# Designing an antibody Fv against the 10 kDa chaperonin

Target, the 10 kDa chaperonin: MNFQPLNNLVLIDVEQKTEDKTKGGIIMTNVAKPDEGIAVAVGLGLKTPKGTRIPMTVKQGDKVKFTYHSVREIKVDNKTYYLTPETEIQGIIE

Starting Fv, numbered sequentially along each chain: VH: QVQLQQSGAELVKPGASVKISCKASGYTFSKYFTNWVKQRPGKGLEWIGQILAEAPFTNYNGKFKGKATLTADKSSSTAYMQFSSLTSEDSAVYFCARQDKKLQNGLTYWGQGTTLTVSS VL: DIQMTQTTSSLSASLGDRVSISCRASQDIDDYLNWYQQKPDGTVKLLIHYAEELESGVPSRFSGSGFGTDYSLTITNLEQEDIATYFCQQISSFSMTFGAGTKLEIK

The predicted pose of the binder on its target:
């Protein structure tokens, strides 16, 4: 993977929808917006004005719950991920 | 207790392929990254890549992309590393190691190592 | 990729001595640096994470220091069990890299 989140950003891998089919093979519906995923990459943390890093709470590999409206979709190596600040992550799912 | 048990030593010819295994016990294998590290004498340690079985997700050192393939089997809690087109430069000890979430991605538990010898 | 340089490949010291092992990164790594000990039998142990945080069970005679690109592992009161090779590792990017190692021998 060729993407390093900056600051307190988190790259989230969600199960990617490729297609939603009904019985009969017709693509019909809006797919529910995802709100869970795996933090596959995390930033180093924000710097304080004195230059000290604030460590991330979310760690690489954590399953997270997030607010859909606050994320950006980004494409890395032909796969779509979500990118959002740690402040927009609601919790870590154990 | 956390344990990583690697498959035994391999002696192979140039151009062959090999698959090294790393069986995990004592923790939920699929929820932690398993990392692979190469050690040649005098060359130190080289990170090869990592796999998270739950996603699944892999990340590779660019030097090993296309050379090494990481896979995992959740049901047997086993990570695998396969090399292709082996050369003498691939002769090394290979380690698997579990990445700890609490310790800023420290590699806290290591397998015993698997010696790979590529000879003509 | 970030290169990690340990310029001293081997180091010889006496029991009870103080030694320091240097590690330099090719760019600022913001204290995202670990130290590992590899015993002669090949077993590897994490000693220090985040430049200076001692792992549980590691003797207090081990310490880490540094900032930016320059880091050190210091061992005081050298004991026989400290015979090992010591590696630094940067974790400021996903493409982790290690130094070439410094072998410690006790004369």

Nothing here is measured in a lab: every structure and every outcome is a computed prediction.

## Trial 1

Q: VL Y32F removes the hydroxyl from a CDR-L1 tyrosine that rests against target L44 and hydrogen-bonds to its backbone. In which direction does this push predicted binding?

A: Upward, and the variant becomes the running best. The hydrogen bond goes, but the ring keeps target L44 and also meets target R53. Packing seems to matter more here than the hydroxyl.

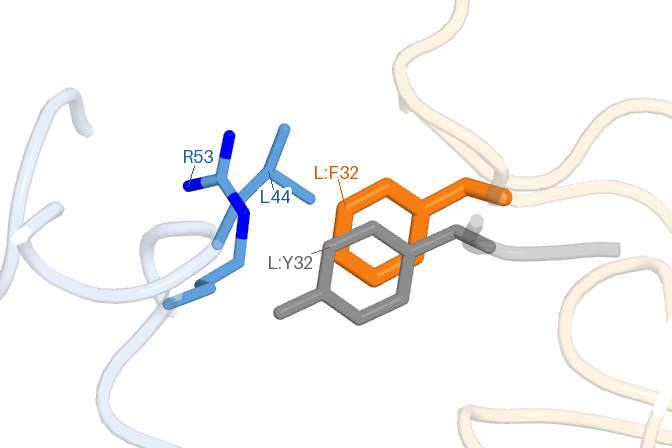
VL Y32F beside target L44 and R53, with the old side chain gray, the new one orange and target residues blue. Only one of the repeated predictions is pictured each time, with dashes for its possible hydrogen bonds; the text follows the consensus of the predictions, so the two can differ.

## Trial 2

Q: VL D30V replaces a CDR-L1 aspartate salt-bridged to target K47 and R53, while VL Y50Q changes a CDR-L2 residue with no lasting target contact. Is this predicted to bind better than the running best?

A: No, it is modelled as a poorer binder and is dropped. Valine touches target R53, but the salt bridges vanish and VL F32 loses that arginine. VL Q50 stays unengaged. Losing the negative charge is the likely cause, although neither substitution is tested alone.

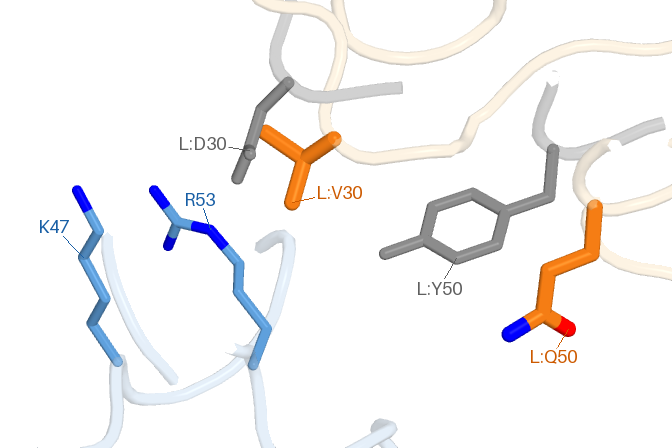
VL D30V and VL Y50Q, with target K47 and R53.

## Trial 3

Q: VH F57T puts a small polar residue in place of a CDR-H2 ring lying against target V40 and Y81. Does predicted binding survive intact?

A: No, it weakens greatly, so phenylalanine stays. The variant cannot be placed reliably on the target, leaving no new contacts to interpret. Threonine is plausibly too small and polar to cover this hydrophobic patch.

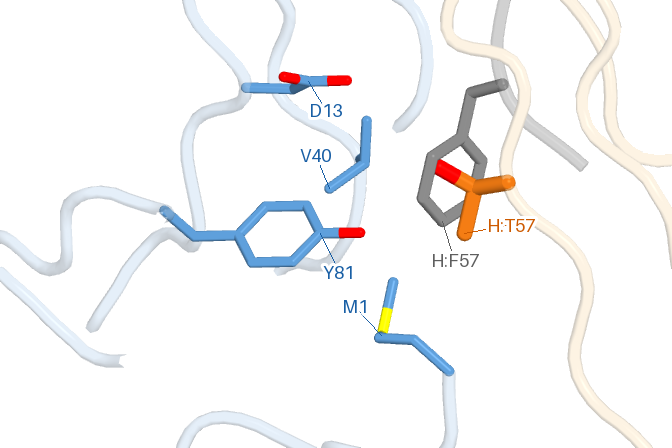
VH F57T, with target M1, D13, V40 and Y81.

## Trial 4

Q: VH L52M changes a CDR-H2 leucine that grazes target I38 and G61. VL F94W enlarges a CDR-L3 residue that contacts target M1 and F3 and hydrogen-bonds through its backbone to target Q4. What is the expected outcome?

A: Binding is likely impaired, and neither is kept. Methionine settles against target I38 and G61. Tryptophan keeps the backbone bond but shifts to target N2 and Q4, while VH N59 loses its hydrogen bond to the target M1 backbone. The larger ring may disturb the target's N-terminus, though methionine could share the blame.

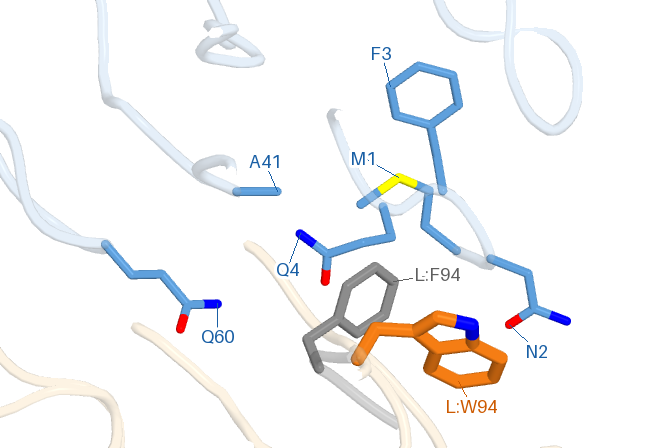
VL F94W, with target M1, N2, F3 and Q4.

## Trial 5

Q: VH F57I replaces the ring on target V40 and Y81, and VH Q99L replaces a CDR-H3 glutamine hydrogen-bonded to target Q60. Should we expect a downgrade?

A: Yes, a large one, and both are discarded. Isoleucine contacts target D13, I38 and V40 but misses Y81. Leucine only brushes target Q60, and VH N59 loses its bond to target M1. Lost aromatic packing and lost hydrogen bonding could both contribute.

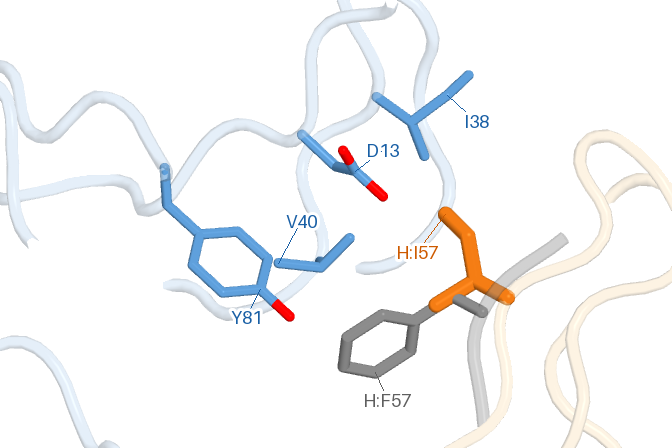
VH F57I, with target D13, I38, V40 and Y81.

## Trial 6

Q: VH K101R alters a CDR-H3 lysine that lies against target G61 and forms a salt bridge with target D62. Which way does predicted binding move?

A: Downward, so the running best stands. Arginine preserves the salt bridge but gives up target G61. Charge alone appears insufficient, and the broad guanidinium group may fit less well.

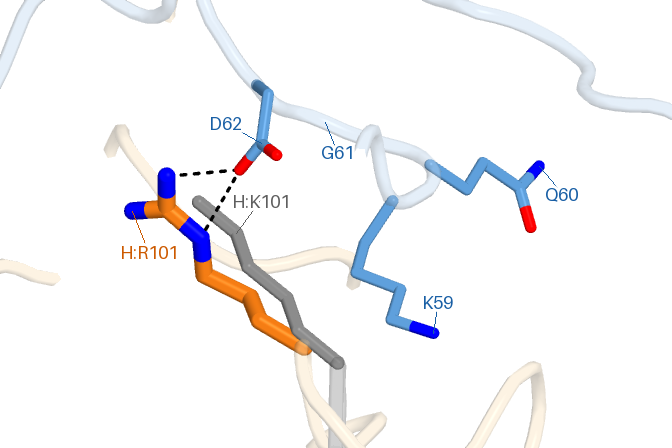
VH K101R, with target K59, Q60, G61 and D62.

## Trial 7

Q: In CDR-H2, VH L52I changes the leucine skimming target I38 and G61, and VH E54R reverses the charge of a glutamate skimming target I38 and K63. Is this a better predicted binder?

A: Yes, and it becomes the running best. Isoleucine sits against target G61. Arginine lies along target I38 and K63 and hydrogen-bonds to the target G61 backbone, while VH A55 gains contact with target I38. Arginine's reach and hydrogen-bond donors probably help close a loose edge, but the credit belongs to the pair.

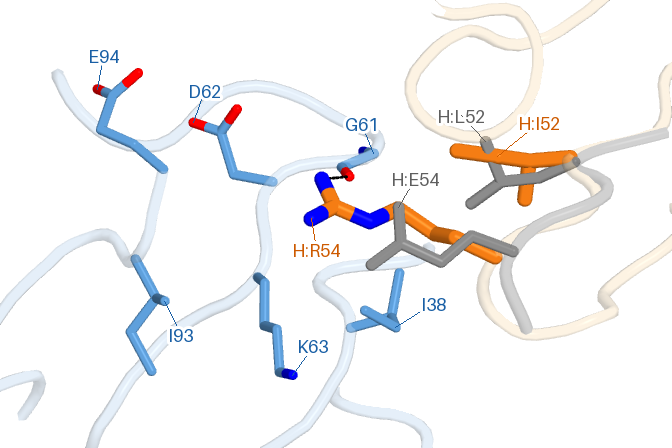
VH E54R and VH L52I, with target I38, G61, D62 and K63.

## Trial 8

Q: VH A55V enlarges the CDR-H2 alanine on target I38, and VH K101S shortens the lysine paired with target D62. Does modelled binding hold up?

A: No, it weakens, and the pair is dropped. Valine contacts target D13 and I38 and makes a backbone-to-backbone hydrogen bond with target Q16. Serine loses the salt bridge and scarcely reaches target K59. VH R54 trades its bond to target G61 for a salt bridge with target E15, and VH N59 releases target M1. The added bulk may displace CDR-H2, though the substitutions' effects are not separated.

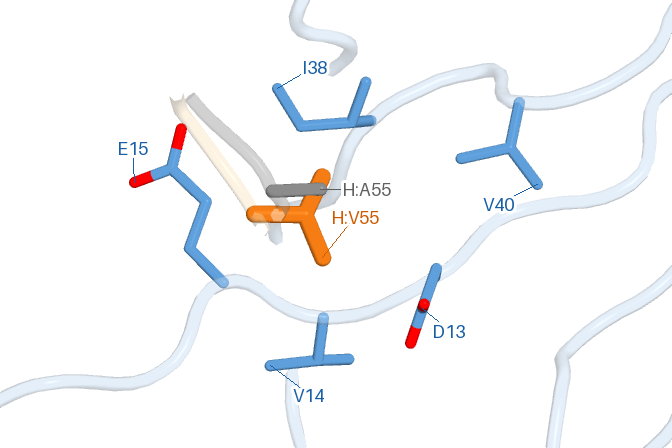
VH A55V, with target D13, E15 and I38.

## Trial 9

Q: VL F94I replaces a ring that now contacts target Q4 and A41, at a position whose backbone also bonds to that glutamine. What should we expect relative to the running best?

A: Likely comparable binding, so it is not adopted. Isoleucine keeps the backbone bond and leans on target N2, while VH N59 loses its bond to target M1. An aromatic ring appears dispensable here.

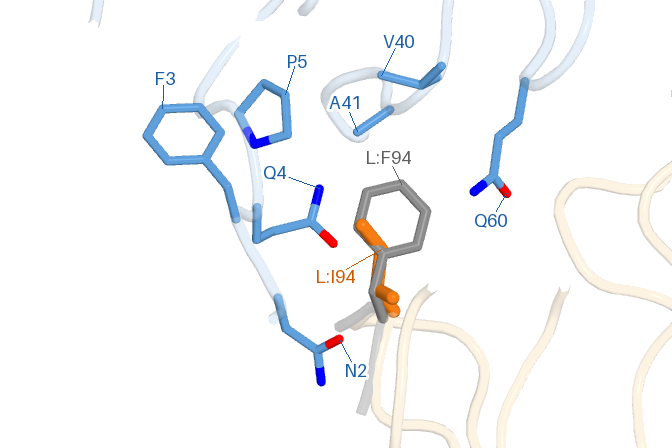
VL F94I, with target N2, Q4 and A41.

## Trial 10

Q: VH K101S replaces the lysine paired with target D62. In CDR-L3, VL S92A changes a serine grazing target Q4 and L44, and VL F94L replaces the ring on target Q4 and A41. Is this a predicted downgrade?

A: No, an upgrade, and all three enter the running best. VH S101 rests against target K59, and VH N105 gains a hydrogen bond to target Q60. Alanine remains peripheral, while leucine keeps target A41 and the backbone bond to target Q4. A small residue may let CDR-H3 settle closer, but VH K101S also appears in the unsuccessful pair of trial 8, so it cannot be credited alone.

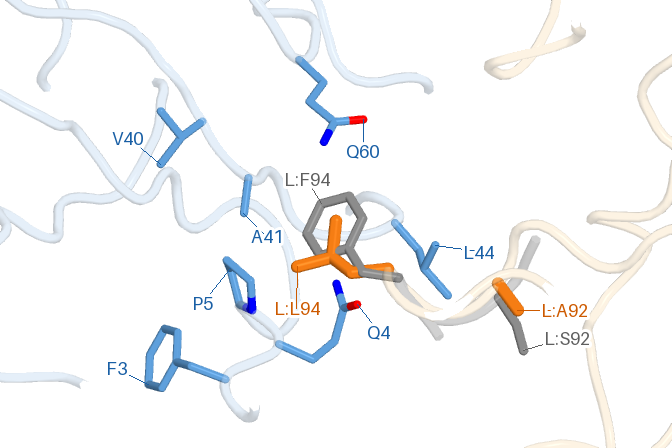
VL F94L and VL S92A, with target Q4, A41 and L44.

## Trial 11

Q: VH K31H changes a CDR-H1 lysine in faint contact with target G61 and E94. VL A92L enlarges the alanine at the fringe of target Q4 and L44. Where does predicted binding go?

A: Sharply downward, and neither is kept. Both new residues remain marginal, yet VH F33 loses target G61 and VL L94 loses its backbone bond to target Q4. The substituted residues' own contacts do not explain the drop, which suggests an indirect shift in the loops.

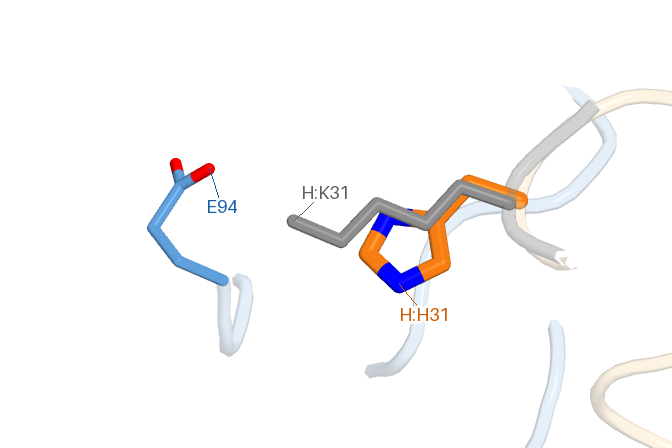
VH K31H, with target E94.

## Trial 12

Q: VH S101T adds a methyl group to the serine resting on target K59. Is this expected to outdo the running best?

A: No, it is a poorer predicted binder, and serine stays. Threonine hardly meets target K59, and VH N105 loses its bond to target Q60. Branching near the backbone may prevent the close fit that serine allows.

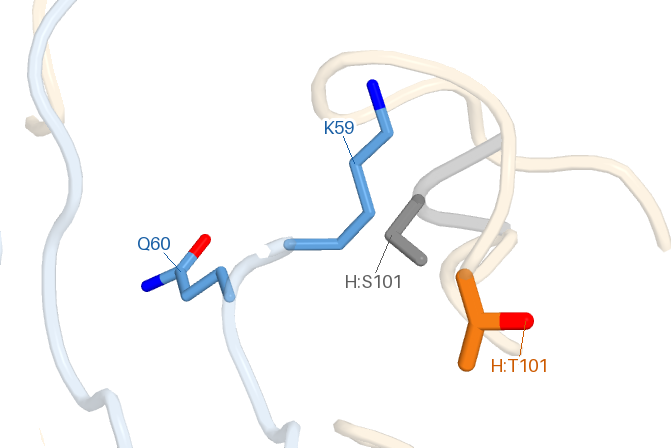
VH S101T, with target K59 and Q60.

## Trial 13

Q: VH F33Y adds a hydroxyl to the CDR-H1 ring on target Q60 and G61. VH N105D puts a charge on the CDR-H3 residue bonded to target Q60, and VL I91L changes a CDR-L3 residue brushing target L44. Does predicted binding come through intact?

A: No, it weakens severely, and all are discarded. Tyrosine keeps target Q60 and hydrogen-bonds to the target V40 backbone, aspartate disengages, and leucine stays marginal. VH S101 gains a backbone bond with target Q60, and VL L94 reaches target F3. However, VH Q50, I52 and N59 lose target Q60, G61 and M1, respectively. The new contacts apparently cannot repay the disrupted network.

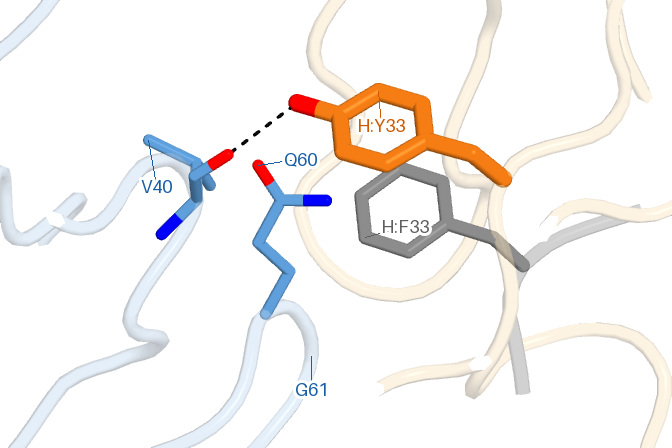
VH F33Y, with target V40, Q60 and G61.

## Trial 14

Q: VH P56N replaces a CDR-H2 proline lightly touching target D13 and K79. What is the forecast for binding?

A: Likely comparable, so proline remains. Asparagine makes backbone hydrogen bonds to target D13 and K79. Their benefit may be offset by the loss of proline's rigidity.

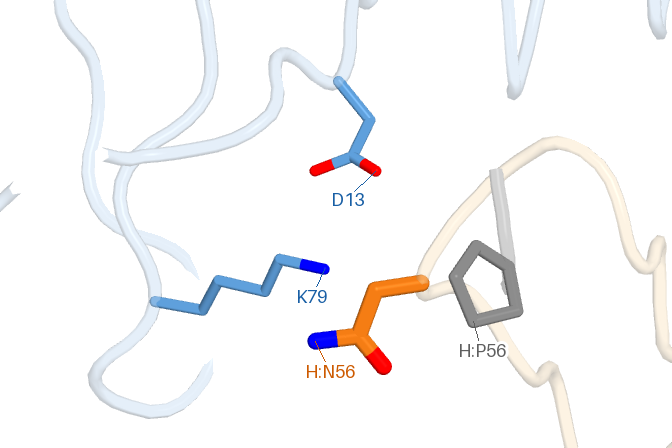
VH P56N, with target D13 and K79.

## Trial 15

Q: VL F32L puts an aliphatic side chain in place of the ring against target L44 and R53. Does the prediction count this as a downgrade?

A: Yes, a large one, and phenylalanine stays. Leucine holds target L44 but not R53, while VH S101 loses target K59 and VH N105 loses target Q60. Of the residues tried here, only phenylalanine engages target R53, suggesting that a flat ring without a hydroxyl fits best.

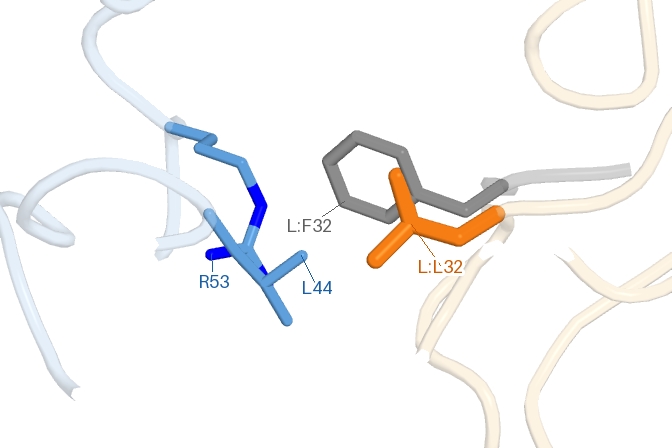
VL F32L, with target L44 and R53.

## Trial 16

Q: VH N105D, now alone, turns the amide bonded to target Q60 into a carboxylate. In which direction does it push modelled binding?

A: Downward, so asparagine is retained. Aspartate finds no stable partner, perhaps because its side chain cannot donate a hydrogen bond. The drop is smaller than in trial 13, implying that the other substitutions there add harm.

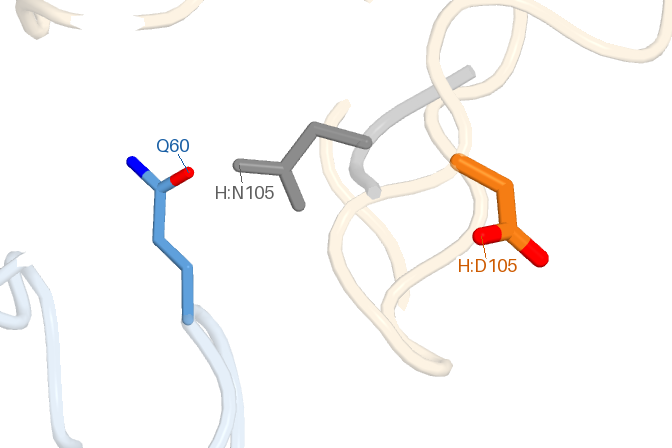
VH N105D, with target Q60.

## Trial 17

Q: VL L94E introduces a charge where leucine contacts target A41 and bonds through its backbone to target Q4. Is this predicted to be the better binder?

A: No, a poorer one, and leucine stays. Glutamate preserves those contacts, but VH N59 loses its bond to target M1. That bond also disappears without penalty in trial 9, so the cost of placing a charge against nonpolar surface is a likelier reason.

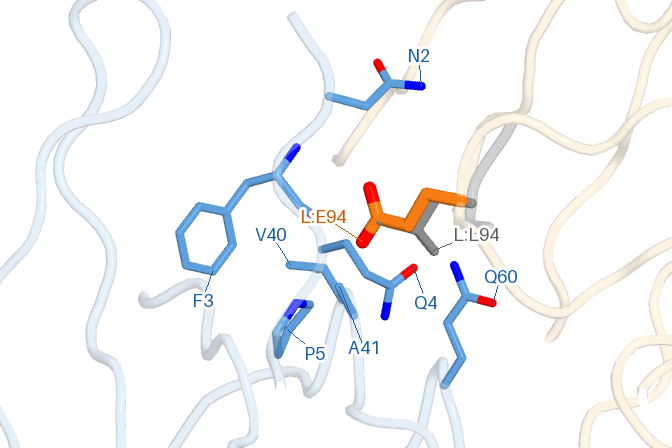
VL L94E, with target N2, F3, Q4 and A41.

## What this target wants

The overall best is the design from trial 10, predicted to bind far better than the start, with a confidently modelled interface. It carries VH L52I, E54R and K101S, and VL Y32F, S92A and F94L.

Final sequence: VH: QVQLQQSGAELVKPGASVKISCKASGYTFSKYFTNWVKQRPGKGLEWIGQIIARAPFTNYNGKFKGKATLTADKSSSTAYMQFSSLTSEDSAVYFCARQDSKLQNGLTYWGQGTTLTVSS VL: DIQMTQTTSSLSASLGDRVSISCRASQDIDDFLNWYQQKPDGTVKLLIHYAEELESGVPSRFSGSGFGTDYSLTITNLEQEDIATYFCQQIASLSMTFGAGTKLEIK

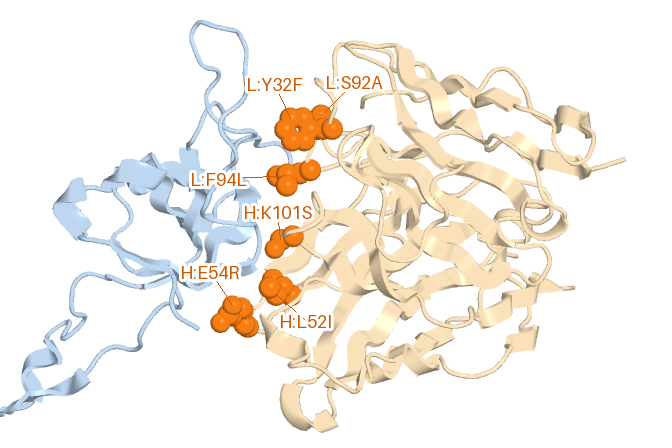
The whole final complex, with the target pale blue, the binder pale orange and side chains that differ from the start as orange spheres.

The predictions favor phenylalanine at VH 57, against target M1, V40 and Y81, and at VL 32, against target L44 and R53. The smaller replacements tried at either position are very costly. Nearby, they favor keeping the acidic VL D30 opposite target K47 and R53.

Around target Q60, they favor neutral amides at VH Q50, Q99 and N105, with the VH F33 ring alongside and a small serine at VH 101 against target K59. VH I52, R54 and A55 together cover target I38 and G61, with the long arginine bonding to the target backbone. VH N59 bonds to the backbone of target M1, and VL 94 suits a moderately sized hydrophobic residue whose backbone bonds to target Q4.

The predictions argue against negative charge at VH 105 or VL 94, and against arginine or threonine at VH 101. Extra bulk at VH 33, VH 55, VL 92 or VL 94 also looks unfavorable, though that evidence comes only from combined substitutions.